Minibinder variants against an Actinomycetes acyl carrier protein

The target is acyl carrier protein from Actinomycetes: MTSSAVPSPADVRSRTRDALRQRLGPLDTVPDETPLPDALGPRYDSLTALECIGLVEAEFGIEVDFIEHDVRHAFRSIAAITGFVHDLLEDQASLRAHR

The starting binder is: SLEEAVEALEELLQELEELAAQGEKADEKEYKRLMREVGRAAKAVTREVKKVRPEAKAKGIKKPSKKMRKLIRRGQAVAKKALEFMNYLVSLLQ

Predicted complex (target, then binder):
């Protein structure tokens, strides 16, 4: 069942929030669309962003390629991360189906 | 180890900086390879830093040594520099 191998956008969102909470703390008051630097201020610097990328990679078993993806854009908000991860997982599932 | 991860990142970042200094003459294939390697090395540093406190607690050590804390600061600084440099390079392509 190939569709069960790609989590829904809602599942991706929930797991993304859980993964980010490990580094950023509670995110209950952070809207999905709000840029993370705006929501968190100076606590969200380049090092923190890099750590968050790693947490998302570990959660979903993916590798974020800094060249093939505009990482700054893709990781600007929870909504952006959710969409990026979901698209990447769909692409991976499609490639496996052709093998 | 953290020390190995930090040293690897420092070397790769220097190589990337040198390649970027070539401007138009930089080989695109090598440029892509180095950016990927720098990105991976930077992520590896953050993973190694994250391990330090839990591993110390597992051994009954309350806080890392002064030497280890300096290494952590060095690693975090170079990882931040690497990401900022890569973001800068990407912005120049746009």
């Amino acid at each position: 069942m190939t569709s069960s191998a790609v989590p829904s956008p809602a599942d991706v969102r929930s797991r993304t929030r859980d993964a980010l909470r490990q580094r950023l703390g509670p995110l209950d008051t952070v809207p999905d669309e709000t840029p993370l630097p705006d929501a968190l201020g100076p606590r969200y610097d380049s090092l923190t962003a890099l750590e968050c990328i790693g947490l998302v990679e570990a959660e979903f078993g993916i590798e974020v390629d800094f060249i093939e993806h505009d990482v700054r854009h893709a990781f600007r908000s929870i909504a952006a991360i959710t969409g990026f991860v979901h698209d990447l997982l769909e692409d991976q599932a499609s490639l496996r189906a052709h093998r | 180890s953290l020390e190995e991860a930090v040293e690897a990142l420092e070397e790769l970042l220097q190589e990337l900086e040198e390649l970027a200094a070539q401007g138009e003459k930089a080989d695109e294939k090598e440029y892509k390879r180095l950016m990927r390697e720098v990105g991976r090395a930077a992520k590896a540093v953050t993973r190694e830093v994250k391990k330090v406190r839990p591993e110390a607690k597992a051994k009954g050590i309350k806080k890392p040594s002064k030497k280890m804390r300096k290494l952590i600061r060095r690693g975090q600084a170079v990882a931040k520099k690497a990401l900022e440099f890569m973001n800068y390079l990407v912005s120049l392509l746009q």

All structures and binding effects described here are predicted by computation, and none is measured in a laboratory.

The first design makes the substitution L83F in helix 3 of the binder, where leucine rests against target S46, L50 and F66. If L83F is tested, it should come out far ahead of the starting binder. Phenylalanine keeps those partners and also reaches target I53 and V71. Elsewhere, binder K50 gains a hydrogen bond to target Q22, and binder A42 loses contact with target L50. The larger ring probably fills a hydrophobic patch that leucine only partly covers. This design becomes the incumbent, the best so far and the base for the next substitution.

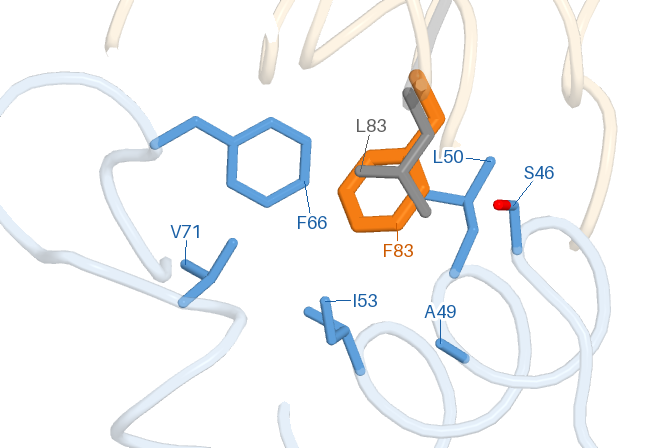
L83F, with the old side chain in gray, the new one in orange, and target S46, A49, L50, I53, F66 and V71 in blue. Each close-up shows one of several predicted models, with close polar atoms joined by dashes; the description keeps to bonds found in a majority of the models.

S91D changes a helix 3 serine that has no lasting contact with the target. As for this substitution, the binder is predicted to end up binding about as well as before. The aspartate forms a salt bridge with target R72, but an ion pair at the edge of an interface may only repay the cost of drawing its charges out of water. S91 stays.

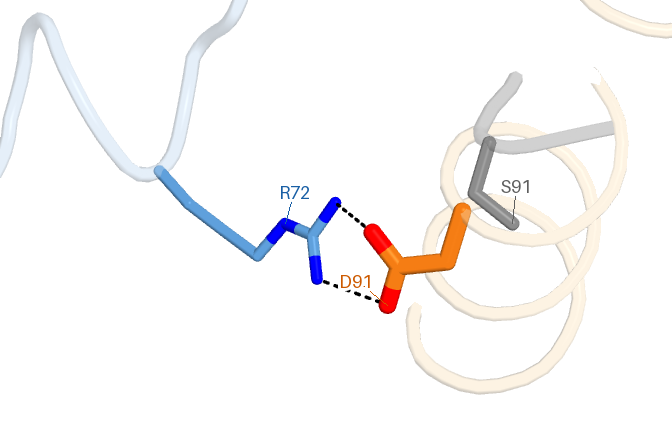
S91D beside target R72.

M86V shortens a helix 3 side chain that lies against target F66. After M86V, the binder is expected to hold on to the target more tightly than the incumbent does. Valine touches the same F66, so the contacts do not explain the gain. One possibility is that a compact side chain gives up less freedom on binding than flexible methionine. The incumbent is now L83F+M86V.

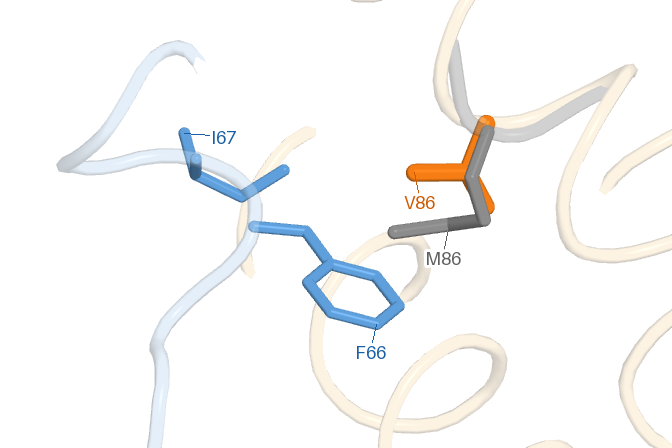
M86V with target F66 and I67.

T46V replaces a hydroxyl with a methyl group in binder helix 2, where threonine meets target L50 and E51. Basically, T46V moves predicted binding neither up nor down. Valine has nearly the same shape and meets the same residues, which suggests that the hydroxyl matters little here. The incumbent keeps T46.

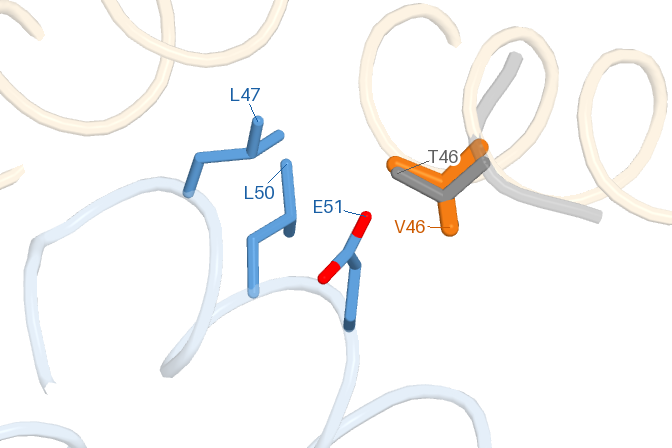
T46V with target L47, L50 and E51.

K50M removes the charge from a helix 2 lysine that hydrogen-bonds to target Q22 and leans on target L55. If the binder takes on K50M, its engagement with the target will likely be preserved. Methionine gives up the hydrogen bond, keeps L55 and adds contact with target E51, so extra packing may offset the lost polar interaction. The substitution is not carried forward.

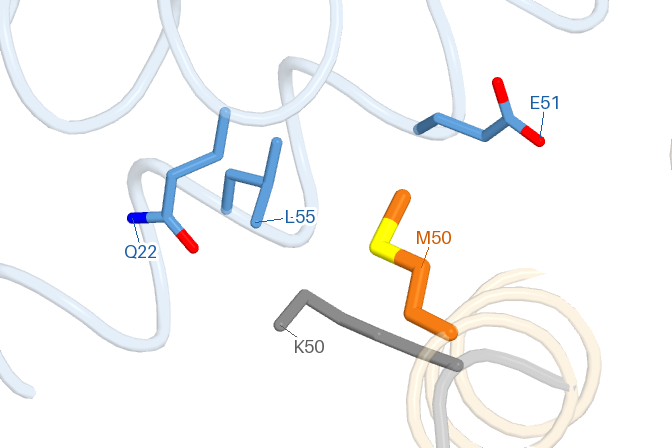
K50M with target Q22, E51 and L55.

K50R replaces the same lysine, the partner of target Q22 and L55, while keeping a positive charge. If K50R is tested, it should come out level with the incumbent. Arginine stays against L55 without bonding to Q22. Both replacements lose that bond at no clear cost, so it seems dispensable. Binder K50 remains.

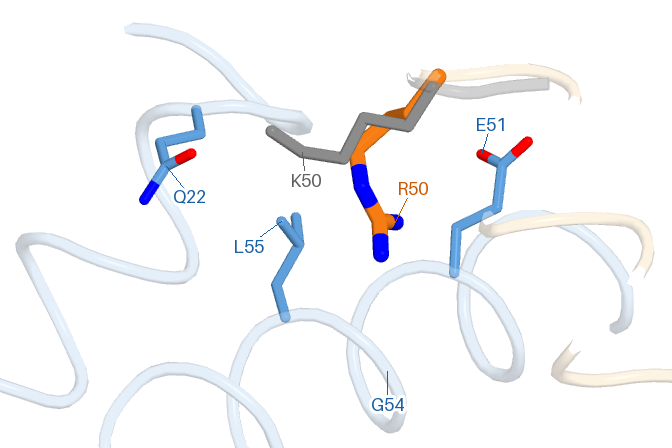
K50R with target Q22, E51, G54 and L55.

N87W puts a large aromatic group in helix 3, where asparagine touches target R72. With N87W, the binder ends up binding worse in the prediction. Tryptophan still contacts only R72. Its rigid rings add bulk without finding another partner and may be hard to accommodate here, although the contacts alone do not show why it falls behind. The incumbent is unchanged.

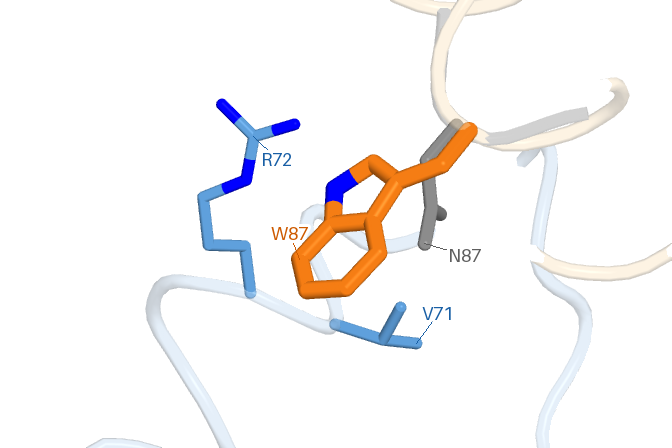
N87W with target V71 and R72.

R36V replaces a helix 2 arginine that lies along target D65 and I67 and forms a salt bridge with D65. After R36V, the binder is predicted to hold the target more loosely than the incumbent does. Valine retains I67 but loses D65 entirely, and binder K32 also comes away from I67. A short side chain branched next to the backbone probably lacks the reach to cover this target loop. R36 is retained.

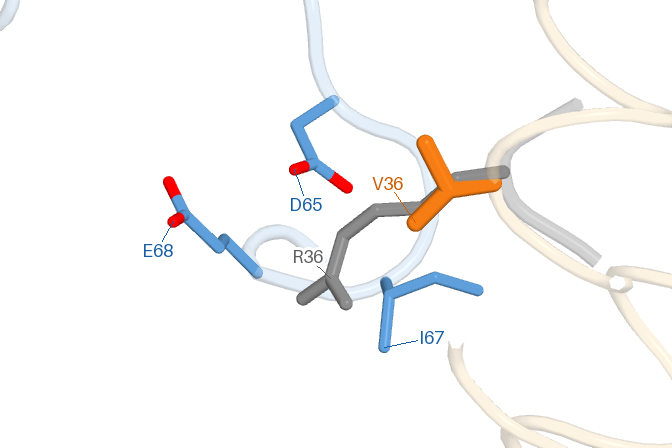
R36V with target D65, I67 and E68.

N87L returns to the helix 3 asparagine beside target R72, this time with an aliphatic side chain. Basically, N87L pushes predicted binding upward. Leucine keeps R72 and adds target V71, which binder F83 also touches. It appears to extend the hydrophobic patch, and the contrast with tryptophan suggests that size and shape matter as well as nonpolar character. The incumbent becomes L83F+M86V+N87L.

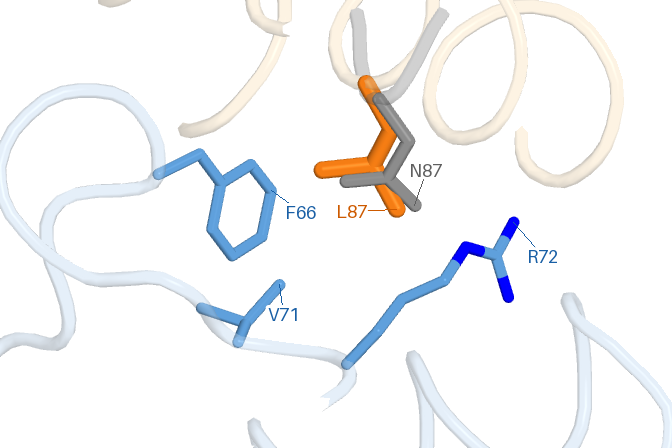
N87L with target F66, V71 and R72.

R40S trims a helix 2 arginine that forms a salt bridge with target E63. If the binder takes on R40S, its hold on the target will likely stay about the same. Serine only grazes E63, so the ion pair seems to add little, perhaps because water competes well for both charges. The incumbent keeps R40.

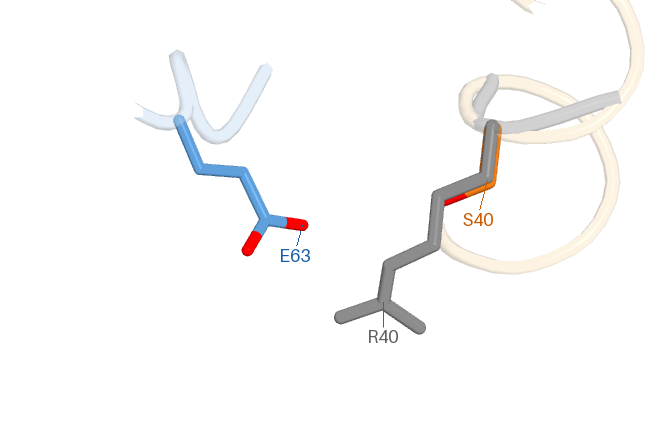
R40S beside target E63.

R36L revisits the helix 2 arginine that covers target D65 and I67 and, in the present incumbent, forms salt bridges with both D65 and E68. Put to the test, R36L should finish about even with the incumbent. Leucine makes no salt bridge and only brushes target E63, D65 and I67. Lost charge alone is therefore unlikely to explain the valine result. Leucine's greater length or better fit to a helix may matter, though the two substitutions are made on different incumbents. R36 stays.

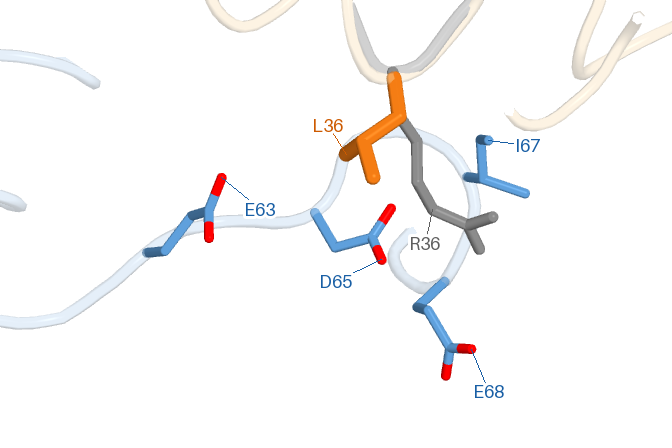
R36L with target E63, D65, I67 and E68.

G39L adds a side chain in helix 2, where glycine makes only glancing contact with target F66. As for G39L, the binder is expected to end up binding worse. Leucine does settle against F66, but binder R36 loses its packing with target D65, binder K43 loses its hydrogen bond to the backbone of target V64, and binder V86 parts from F66. The added bulk probably acts as a wedge where the helix needs to approach closely. G39 is kept.

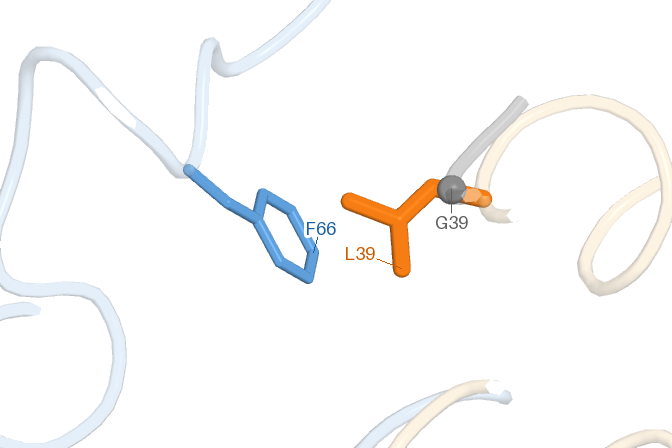
G39L beside target F66.

R40H puts histidine in place of the helix 2 arginine paired with target E63. After R40H, the modelled binder holds on about as tightly as the incumbent does. A hydrogen bond to E63 replaces the salt bridge. With arginine, serine and histidine all faring alike, this position appears tolerant, and the incumbent stands.

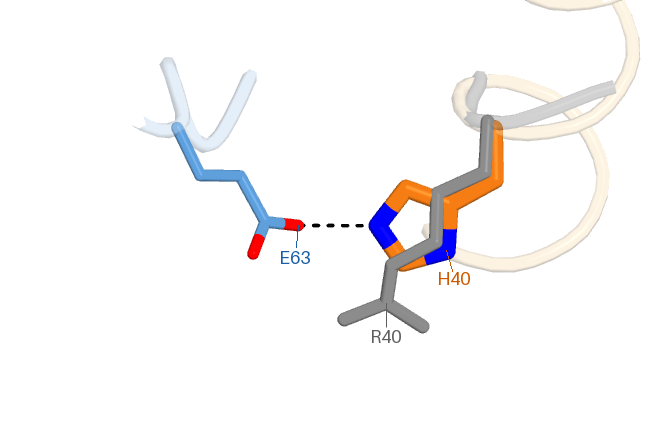
R40H beside target E63.

M35L exchanges one nonpolar residue for another in helix 2, where methionine sits against target I67. In essence, M35L leaves computed binding where it is. Leucine maintains the I67 contact, and binder L87 picks up target F66 without evident benefit. Either side chain seems able to cover the isoleucine, and M35 stays.

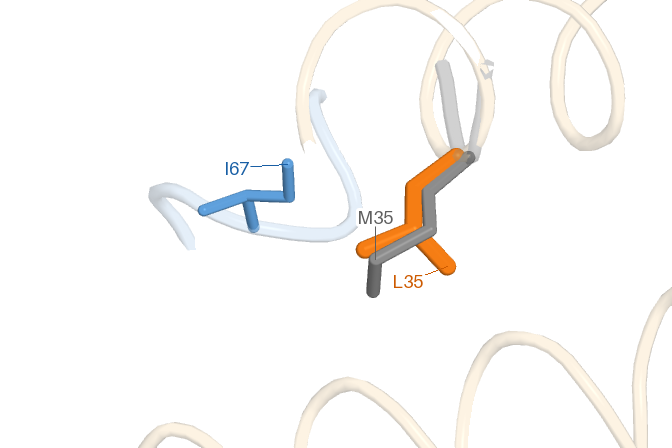
M35L beside target I67.

K32V replaces a helix 2 lysine that also touches target I67. If the binder takes on K32V, its engagement with the target will likely be maintained. Valine still meets I67, which suggests that the lysine contributes through its hydrocarbon stem more than its charge. The substitution is not adopted.

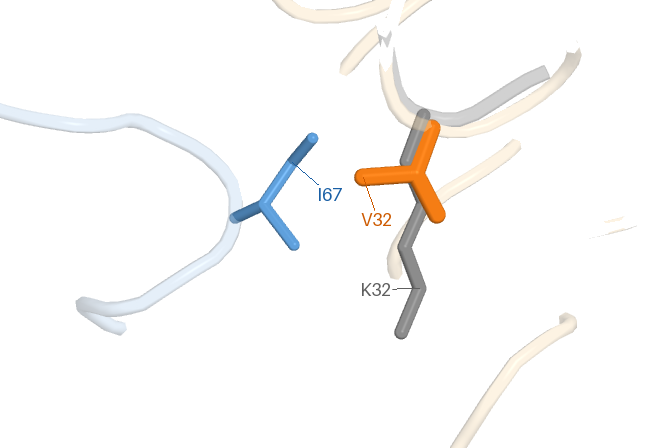
K32V beside target I67.

K43Y changes a helix 2 lysine that runs along target E57 and F66, forms a salt bridge with E57 and donates a hydrogen bond to the backbone of target V64. If K43Y is tested, it should come out far behind the incumbent. Tyrosine trades all of these for contact with target G54 and a hydrogen bond to its backbone. Binder R40 pairs with E57 instead, while binder K50 loses target L55 and binder V86 loses target F66. A rigid, neutral ring probably cannot stand in for a slender chain whose charged tip serves both a carboxylate and a backbone carbonyl. K43 is retained.

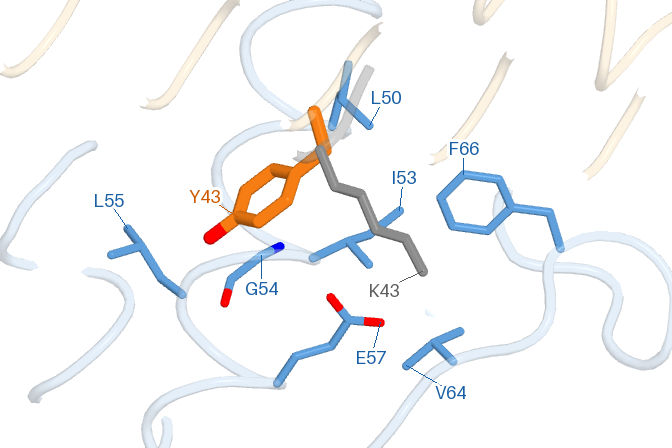
K43Y with target L50, I53, G54, L55, E57, V64 and F66.

M35I places a branched side chain at the helix 2 position where methionine meets target I67. As for M35I, the binder is predicted to end up binding about as well as before. Isoleucine keeps that contact, as leucine does, so the exact shape of this nonpolar residue seems unimportant. M35 remains.

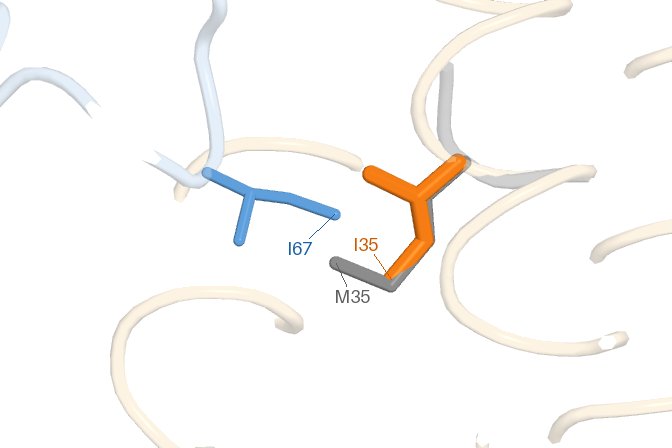
M35I beside target I67.

The best design overall is L83F+M86V+N87L, which is predicted to bind far better than the start and has a confidently modelled interface. Its sequence is: SLEEAVEALEELLQELEELAAQGEKADEKEYKRLMREVGRAAKAVTREVKKVRPEAKAKGIKKPSKKMRKLIRRGQAVAKKAFEFVLYLVSLLQ

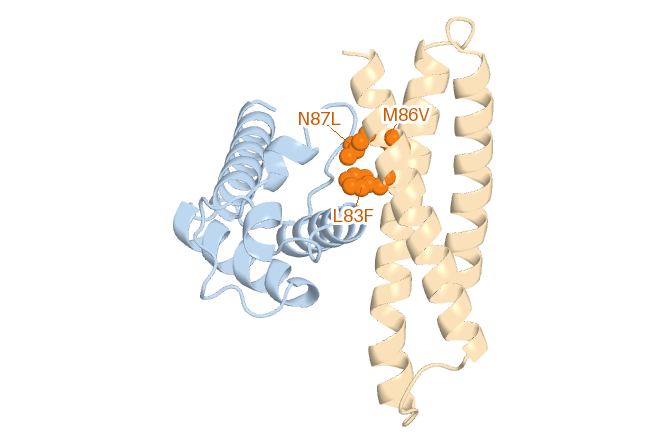
The whole final complex, with the target in pale blue, the binder in pale orange, and the side chains changed by L83F+M86V+N87L as orange spheres.

For this target, the predictions favor a well-fitted nonpolar cluster on binder helix 3. Phenylalanine at 83 gives the largest gain, spanning target S46, L50, I53, F66 and V71. It is supported by a compact valine at 86 against target F66 and a leucine at 87 against target V71 and R72. Binder Q76, K80, E84 and V90 also contact the target, but no substitution probes their importance.

On binder helix 2, the predictions favor lysine at 43, linking target E57 to the V64 backbone, glycine at 39 to leave room near target F66, and arginine or leucine at 36. Binder positions 32, 35, 40, 46 and 50 tolerate the replacements tried, and an extra salt bridge from position 91 on helix 3 brings no clear gain. The changes they argue against are tyrosine at 43 above all, then leucine-sized bulk at 39, tryptophan at 87 and valine at 36.